# A minibinder for a STAS domain-containing protein

The target was a STAS domain-containing protein from Micrococcales, and the sequence used may represent just one domain of it.

Target sequence: MATIVSAPDLTLTHPVTSIGLPSGGRLDAAAVLSLRGPVATAVADGPVLVLLDVSGVDGVSPSGIAGLLDLLRVVRSRGGDLRIFGASTAVQHAFTALGLDAVARVYGGHDEARGLLASRAS

Its binding site was mostly helical, a nonpolar surface interspersed with serines and charged side chains. The partner was a minibinder of 68 residues.

Starting binder sequence: QEFFIDYAEIARENFDEIKEEVKKNGSKSSLESILKFLAENDDDDESAEEKLYLAYYILYLIIRLRRQ

This is the structural model for those sequences.
């Protein structure tokens, strides 16, 4: 064995946490408010990759989008990132119309969202 | 203790900065697209004024979140 005992933390970008939205209804201000506590806890000790499961919602509100963008800003200000997965066709359409896809990539599923943060080391 | 966030009010309170950033680094077409979507998806009891502030705020956050 020629490999050093452990890979440096630099081969992984950040610790990863998954947070889901309540089932039913819309991605609205109340839904995003429910995320602030868990996200604040997750980023308290340093940069984190937050994987947000939106498969439980079937629409978005303007206040929900504003809240989500603010949450992304908070996570990135701590050196991490927020990635979104599980959006329905209707939710993806809203994200595009409101410009969210310019600043946050939306993935088909959890493994895709997580795998794109893993290093591309060969 | 207040866990409700009123993003339209935040935008209203900071509108000079937000408007200037959107004017400088945004696009009219982006703002119009957001406004059109908000008008077509009237699922909230938001006033026209609140929708205007939210549209500006959404675009403002997008501008600041883009990386160069």
């Amino acid at each position: 064995m020629a490999t050093i005992v452990s890979a440096p933390d630099l081969t992984l970008t950040h610790p990863v946490t998954s947070i889901g939205l309540p089932s039913g209804g819309r991605l609205d201000a109340a839904a995003v408010l429910s995320l602030r506590g868990p996200v604040a806890t997750a980023v308290a000790d340093g940069p984190v990759l937050v994987l947000l499961d939106v498969s439980g919602v079937d629409g978005v509100s303007p206040s929900g989008i504003a809240g989500l963008l603010d949450l992304l800003r908070v996570v990135r200000s701590r050196g991490g990132d927020l990635r979104i997965f599980g959006a329905s066709t209707a939710v993806q359409h809203a994200f595009t119309a409101l410009g969210l896809d310019a600043v946050a990539r939306v993935y088909g599923g959890h493994d895709e969202a997580r795998g794109l943060l893993a290093s591309r080391a060969s | 203790q207040e866990f409700f966030i009123d993003y339209a009010e935040i935008a209203r309170e900071n509108f000079d900065e937000i408007k200037e950033e959107v004017k400088k680094n945004g696009s009219k077409s982006s703002l119009e697209s957001i406004l059109k979507f908000l008008a077509e998806n009237d699922d909230d009891d938001e006033s026209a004024e609140e929708k205007l502030y939210l549209a500006y705020y959404i675009l403002y956050l997008i501008i600041r979140l883009r990386r160069q």

At the outset, the binder's third helix lay along target Pro62, Ile65, Ala66, Leu69, Leu72 and Arg73. Its second helix met target Pro62, Ala94, Ala97 and Leu98, while residues near its amino terminus reached target Leu33, Arg36, Ala66 and Gly67.

Each round applied one or more replacements to the incumbent, the best design up to that point. All structures and binding effects described here are computed predictions and should not be taken for experimental findings.

## Round 1: L54V

With L54V, the complex was predicted to form about as readily as before. Leu54, in the binder's third helix, rested against target Pro62, and the shorter valine still reached that ring, which suggests that either aliphatic side chain could serve. The starting design remained the incumbent.

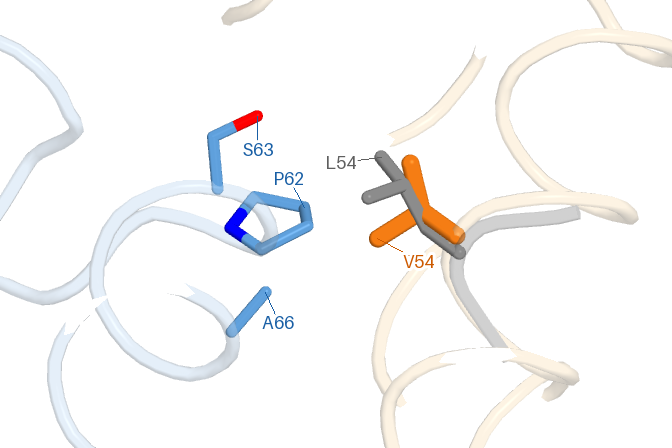
L54V beside target Pro62, Ser63 and Ala66, with the old side chain gray, the new one orange and target residues blue. Each close-up shows one of several predicted models, with close polar atoms joined by dashes; some don't hold up in repeat predictions, and the text doesn't count them.

## Round 2: I62T

Carrying I62T, the binder was expected to attach with roughly equal firmness. The third-helix isoleucine had touched target Leu69, Gly99 and Val103, whereas the smaller, more polar threonine kept only Leu69. The lost contacts apparently mattered little, and the incumbent stayed.

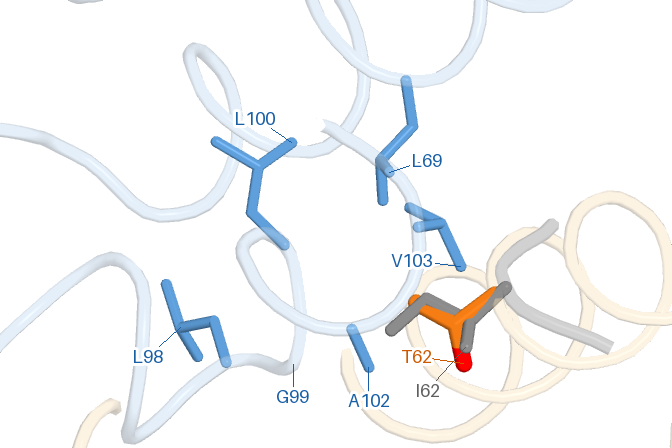
I62T near target Leu69, Gly99 and Val103.

## Round 3: E2S+F4Y+R66L

With E2S+F4Y+R66L present, the binder's predicted hold tightened. In its third helix, Arg66 had only grazed target Ala102 and Val103, but leucine settled against Val103, a plausible match of nonpolar side chains. In its opening loop, Tyr4 met target Ala30 where phenylalanine had brushed Leu33, and position 2 made no lasting contact in either form. No single replacement could be credited, and all three were carried forward.

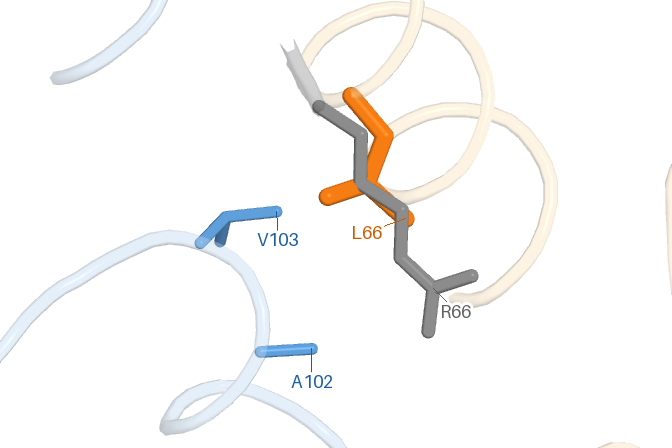
R66L beside target Ala102 and Val103.

## Round 4: F3L+Y7S+E46D

The F3L+Y7S+E46D variant underperformed the incumbent in modelled binding. Tyr7, in the binder's first helix, had covered target Ser63, Ala66 and Gly67, a patch that serine scarcely reached. Shortening binder Glu46 to aspartate removed a hydrogen bond to target Ser63 and contact with Pro62. These losses seemingly outweighed the gains of binder Leu3, which met target Arg36, Ala40 and Val74 and made a backbone hydrogen bond to Arg36. The set was dropped.

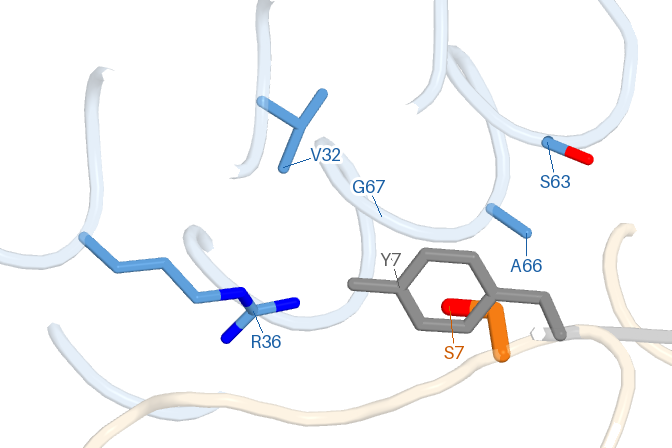
Y7S near target Ser63, Ala66 and Gly67.

## Round 5: L38V+D44E+K51I

After L38V+D44E+K51I, the complex was computed to form about as readily as the incumbent's. In the binder's second helix, Val38 kept leucine's contact with target Pro62 but lost Leu98, while neighboring Phe37 gained Pro62. Binder Glu44 lacked the salt bridge that aspartate had made to target Arg26, hinting that this loop contact was dispensable. Binder position 51 had no steady partner before or after. Nothing was retained.

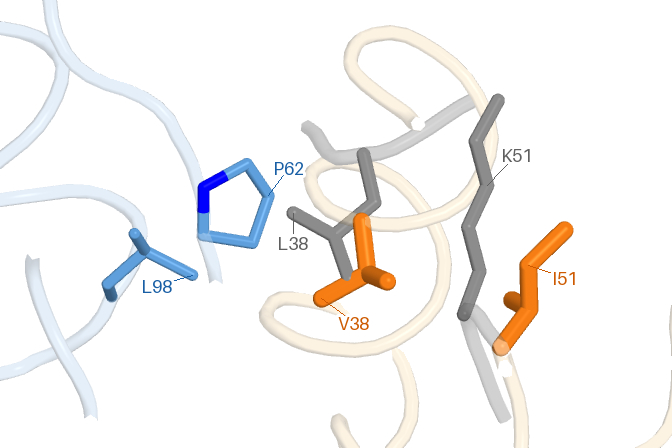
L38V and K51I, with target Pro62 and Leu98.

## Round 6: Y7I+S33V+I62W

Bearing Y7I+S33V+I62W, the binder was predicted to attach less firmly. Its Ile7 preserved contact with target Ala66 and Gly67 but lost Ser63, and its Val33 only skimmed target Ala97, as serine had. Binder Trp62 left target Leu69 for Val103 and a hydrogen bond to the Gly99 backbone. Either the missing tyrosine ring or the bulky indole may have been responsible, and the incumbent stood.

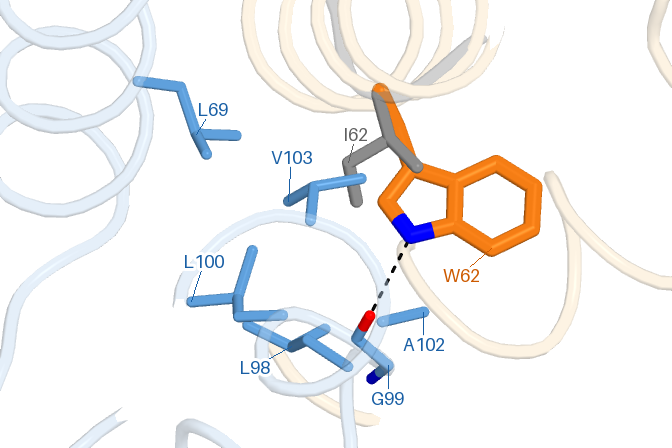
I62W among target Leu69, Gly99 and Val103.

## Round 7: L38V

With L38V alone, the modelled hold was essentially unchanged. Valine again kept target Pro62 and gave up Leu98. Binder Phe37 gained target Val60, Ser61 and Pro62 while leaving Ala97, as though its smaller neighbor had made room for the ring. The exchange appeared to be an even one and was not adopted in this round.

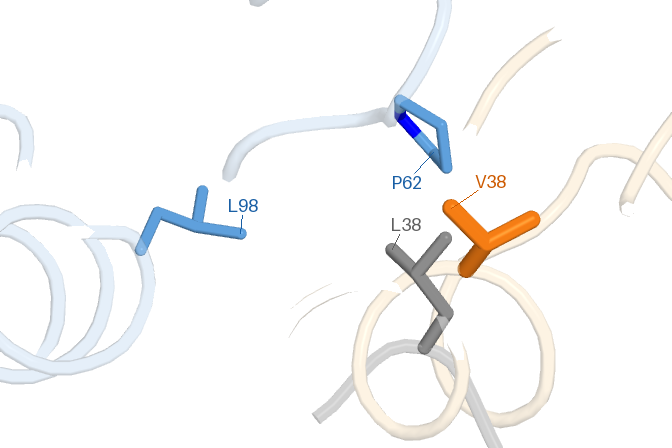
L38V beside target Pro62 and Leu98.

## Round 8: Y7D+S33E+I34L

Predicted binding of the Y7D+S33E+I34L variant fell short of the incumbent's. Binder Asp7 touched target Ala66 and hydrogen-bonded to the Gly67 backbone, but lost Ser63. A small carboxylate, costly to strip of water, was probably a poor substitute for a ring on this patch. In the binder's second helix, Glu33 lost a faint contact with target Ala97, while Leu34 met target Leu98 as isoleucine had. None was kept.

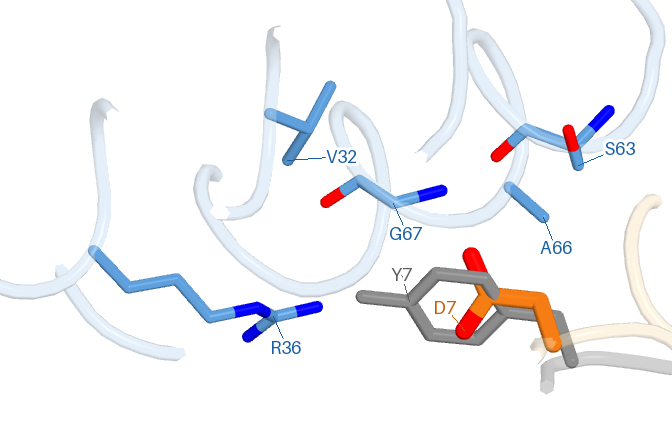
Y7D near target Ser63, Ala66 and Gly67.

## Round 9: F37Q+L54A+L65F

Once the binder underwent F37Q+L54A+L65F, its complex was expected to form far less readily. Its Phe37 had spanned target His93, Ala94, Ala97 and Leu98, whereas polar glutamine reached only Ala97 and Leu98. Binder Ala54 still touched target Pro62, and binder Phe65 retained target Leu72, Arg73 and Val103 but lost Leu69. Poorer nonpolar packing on both helices was a likely cause, though the blame could not be divided. The set was discarded.

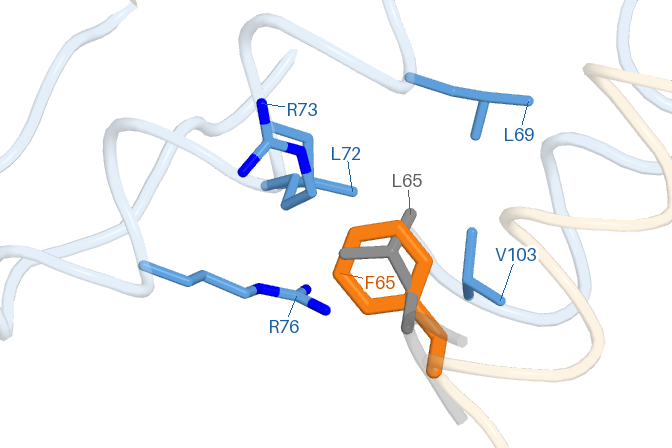
L65F among target Leu69, Leu72, Arg73 and Val103.

## Round 10: I5S+I34W+L54T

Carrying I5S+I34W+L54T, the binder was predicted to attach far less firmly. Its Ser5 lost isoleucine's contacts with target Leu33 and Arg36, and its Thr54 no longer engaged target Pro62. The large Trp34 of the binder added target Ile65 and Leu100 to the existing Leu98 contact, but the whole binder shifted on the site. Removing nonpolar anchors while adding bulk elsewhere may have unseated it. The incumbent was retained.

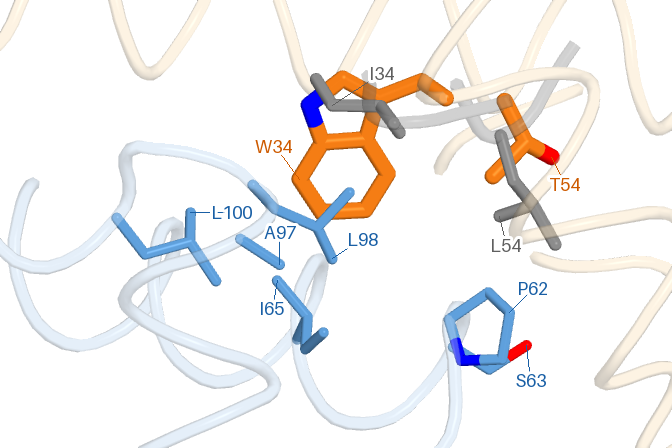
I34W and L54T with target Pro62, Ile65, Leu98 and Leu100.

## Round 11: S33K+L38V+D44L

Given S33K+L38V+D44L, the binder's computed hold tightened. Its Lys33, like serine, only brushed target Ala97, and its Leu44 traded the salt bridge with target Arg26 for a glancing contact with Ser63. With valine at binder position 38, Phe37 again met target Val60, Ser61 and Pro62. Since L38V alone had been neutral, the gain presumably required at least one of the other replacements, although the contacts did not explain how. This variant became the incumbent.

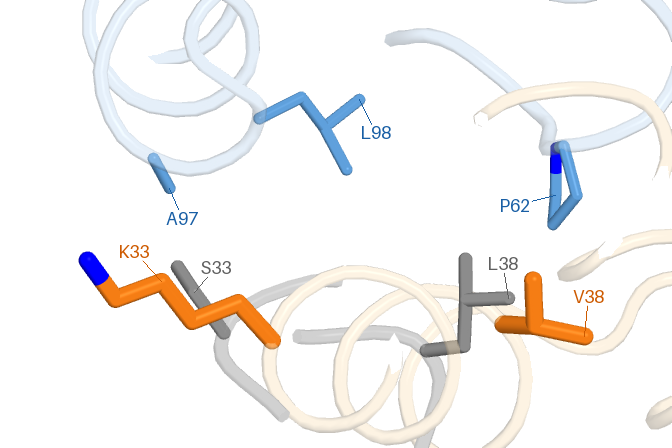
L38V and S33K with target Pro62, Ala97 and Leu98.

## Round 12: Y4F+N41D+L54K

The Y4F+N41D+L54K variant trailed the incumbent in predicted binding. Binder Tyr4 had by now lain against target Ala29, whereas phenylalanine merely grazed Leu33. Binder Asp41 gained a salt bridge to target Arg26, and binder Lys54 a hydrogen bond to target Ser63. Both also placed charged side chains against nonpolar target Pro62, which may have cost more than the new bonds returned. The set was rejected.

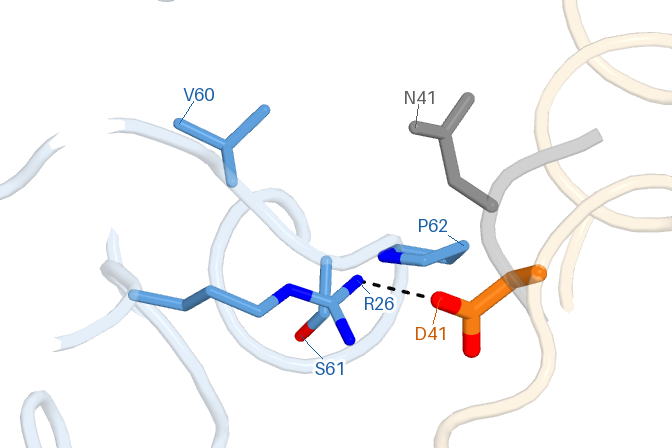
N41D near target Arg26, Val60, Ser61 and Pro62.

## Round 13: Y57F+I62Y+Q68M

With Y57F+I62Y+Q68M, the modelled complex formed about as readily as before. Binder Phe57 sat more closely on target Ala66, and binder Tyr62 kept target Leu100 while exchanging Leu69 for Gly99 and Val103. The terminal methionine lay against target Arg73, Arg76 and Ser77, a region that glutamine had hardly reached. The added contact brought no evident benefit, and the incumbent stayed.

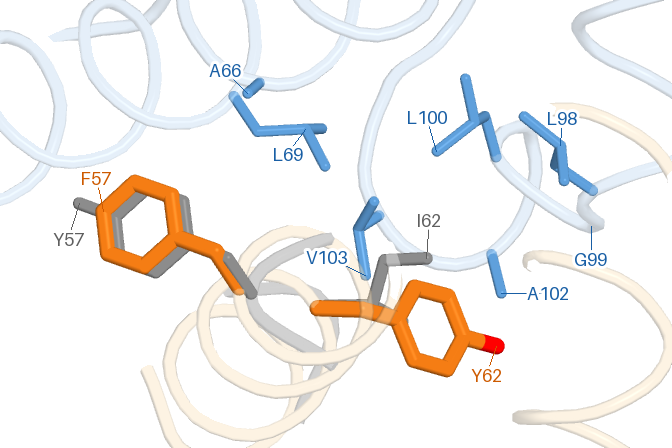
I62Y and Y57F with target Ala66, Leu69, Gly99, Leu100 and Val103.

## Round 14: N41L+I58M+Q68W

Bearing N41L+I58M+Q68W, the binder was expected to attach less firmly. Its Met58 added target Leu69 to isoleucine's contacts with Pro62, Ile65 and Ala66, while its Trp68 found no stable partner. Binder Leu41 spread from target Pro62 onto Val60 and Ser61, both of which binder Phe37 lost along with target Ile65. Competition between the leucine and that ring was one possible explanation. Nothing was carried forward.

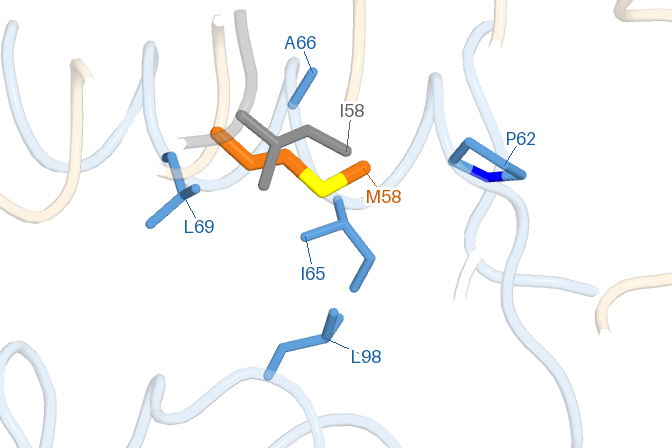
I58M among target Pro62, Ile65, Ala66 and Leu69.

## Round 15: A39K

With A39K in place, the predicted hold stayed about the same. Neither alanine nor lysine at this second-helix position engaged the target consistently, so the new charge probably remained in solvent. The incumbent was unchanged.

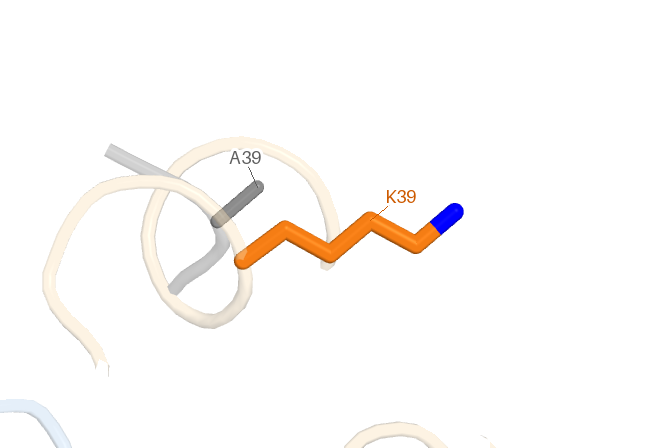
A39K, with no target residue near enough to be drawn.

## Round 16: L61D

The L61D variant outperformed the incumbent in computed binding. Leu61, in the binder's third helix, had rested on target Ala66 and Leu69. Aspartate kept the Leu69 contact and formed a salt bridge with target Arg73, while binder Tyr57 gained a hydrogen bond to target Asp70.

Like charges also drew close, binder Asp61 to target Asp70 and binder Arg64 to target Arg73, but the new polar bonds apparently outweighed any repulsion. Because it was made alone, this replacement could be credited with the gain, and it was carried forward.

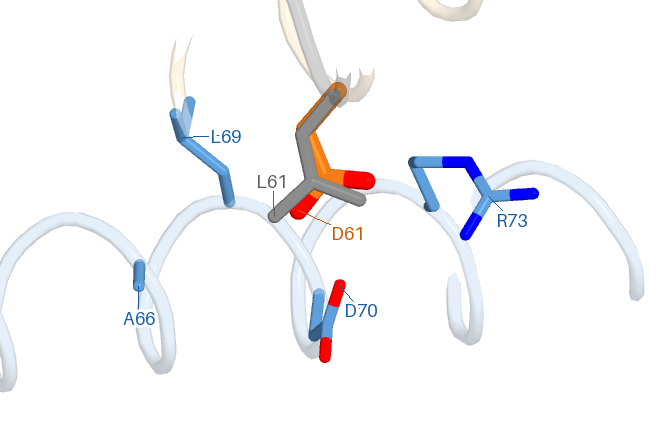
L61D beside target Ala66, Leu69, Asp70 and Arg73.

## Round 17: I34R+D43E+R64M

After I34R+D43E+R64M, the complex was predicted to form less readily. Binder Glu43 kept aspartate's hydrogen bond to target Ser61 and added bonding to Ser63, and binder Met64 removed a like charge beside target Arg73. However, binder Arg34 set a charged side chain against nonpolar target Leu98, albeit with a hydrogen bond to its backbone, and binder Phe37 lost target Val60, Ser61 and Ile65. Disturbed packing of the second helix may have dominated, and the set was dropped.

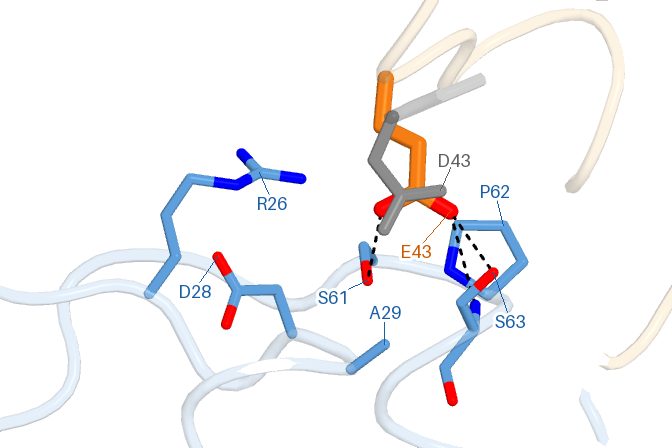
D43E near target Arg26, Ser61, Pro62 and Ser63.

## Round 18: E9R+V38F+D61L

Carrying E9R+V38F+D61L, the binder was computed to attach less firmly. Restoring its Leu61 removed the salt bridge to target Arg73, a likely cost in light of round 16. Binder Phe38 reached target Leu98 as well as Pro62, but neighboring Phe37 lost target Ser61, Pro62 and Ile65, which may also have contributed. Binder position 9 had no lasting contact in either form. The incumbent stood.

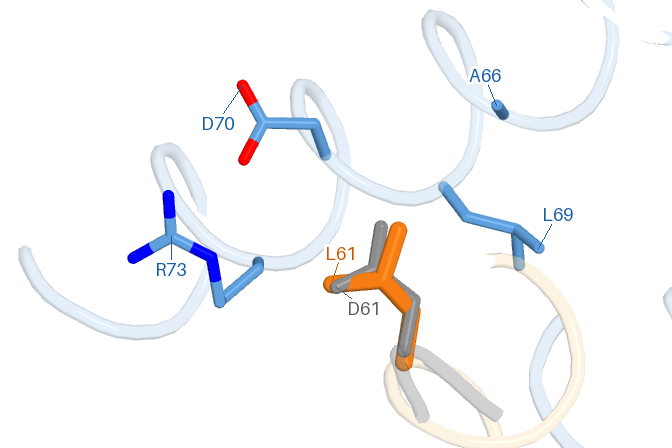
D61L beside target Ala66, Leu69, Asp70 and Arg73.

## The final design: E2S+F4Y+S33K+L38V+D44L+L61D+R66L

The best design overall emerged in round 16 and included the replacements from rounds 3 and 11. Its predicted binding was far better than that of the starting design, and its interface was modelled with confidence.

Final binder sequence: QSFYIDYAEIARENFDEIKEEVKKNGSKSSLEKILKFVAENDDLDESAEEKLYLAYYILYDIIRLLRQ

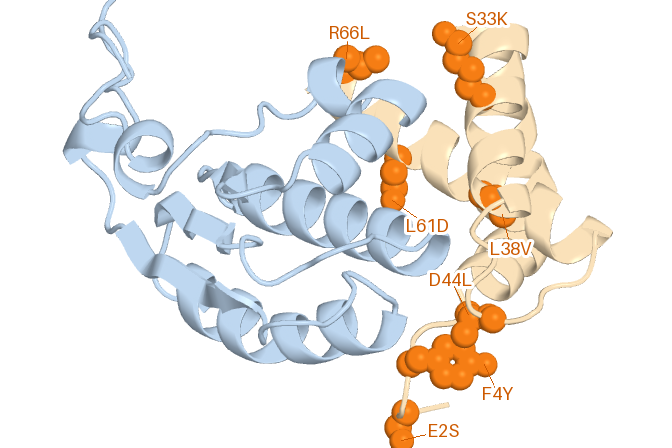
The whole final complex, with the target pale blue, the binder pale orange and side chains that differ from the start as orange spheres.

## What the target asked of a binder

The predictions favored a nonpolar core with closely fitted side chains. Binder Ile34 met target Leu98, and aromatic Phe37 of the binder stretched from there to target Val60, Ser61, Pro62 and Ile65. Binder Val38, Leu54 and Ile58 gathered around target Pro62, while binder Leu65 and Leu66 covered the area around target Val103. Near the binder's amino terminus, the favored designs kept Ile5 against target Leu33 and Arg36, and the ring of Tyr7 over target Ala66 and Gly67. Most of these preferences were inferred from combined replacements.

The clearest polar preference was for aspartate at binder position 61, opposite target Arg73, accompanied by a hydrogen bond from binder Tyr57 to target Asp70. In the binder's loop, neutral Asn41 remained beside target Pro62, and Asp43 bonded to target Ser61. The binder also tolerated lysine at 39, valine at 54 and threonine at 62.

The predictions disfavored sets that removed the binder's Tyr7 or Phe37, replaced its Ile34 or Asn41, or put a polar or charged residue at its position 54. Extra hydrogen bonds and salt bridges did not rescue those sets, so the modelled advantage lay in adding polar contacts where the nonpolar core stayed seated.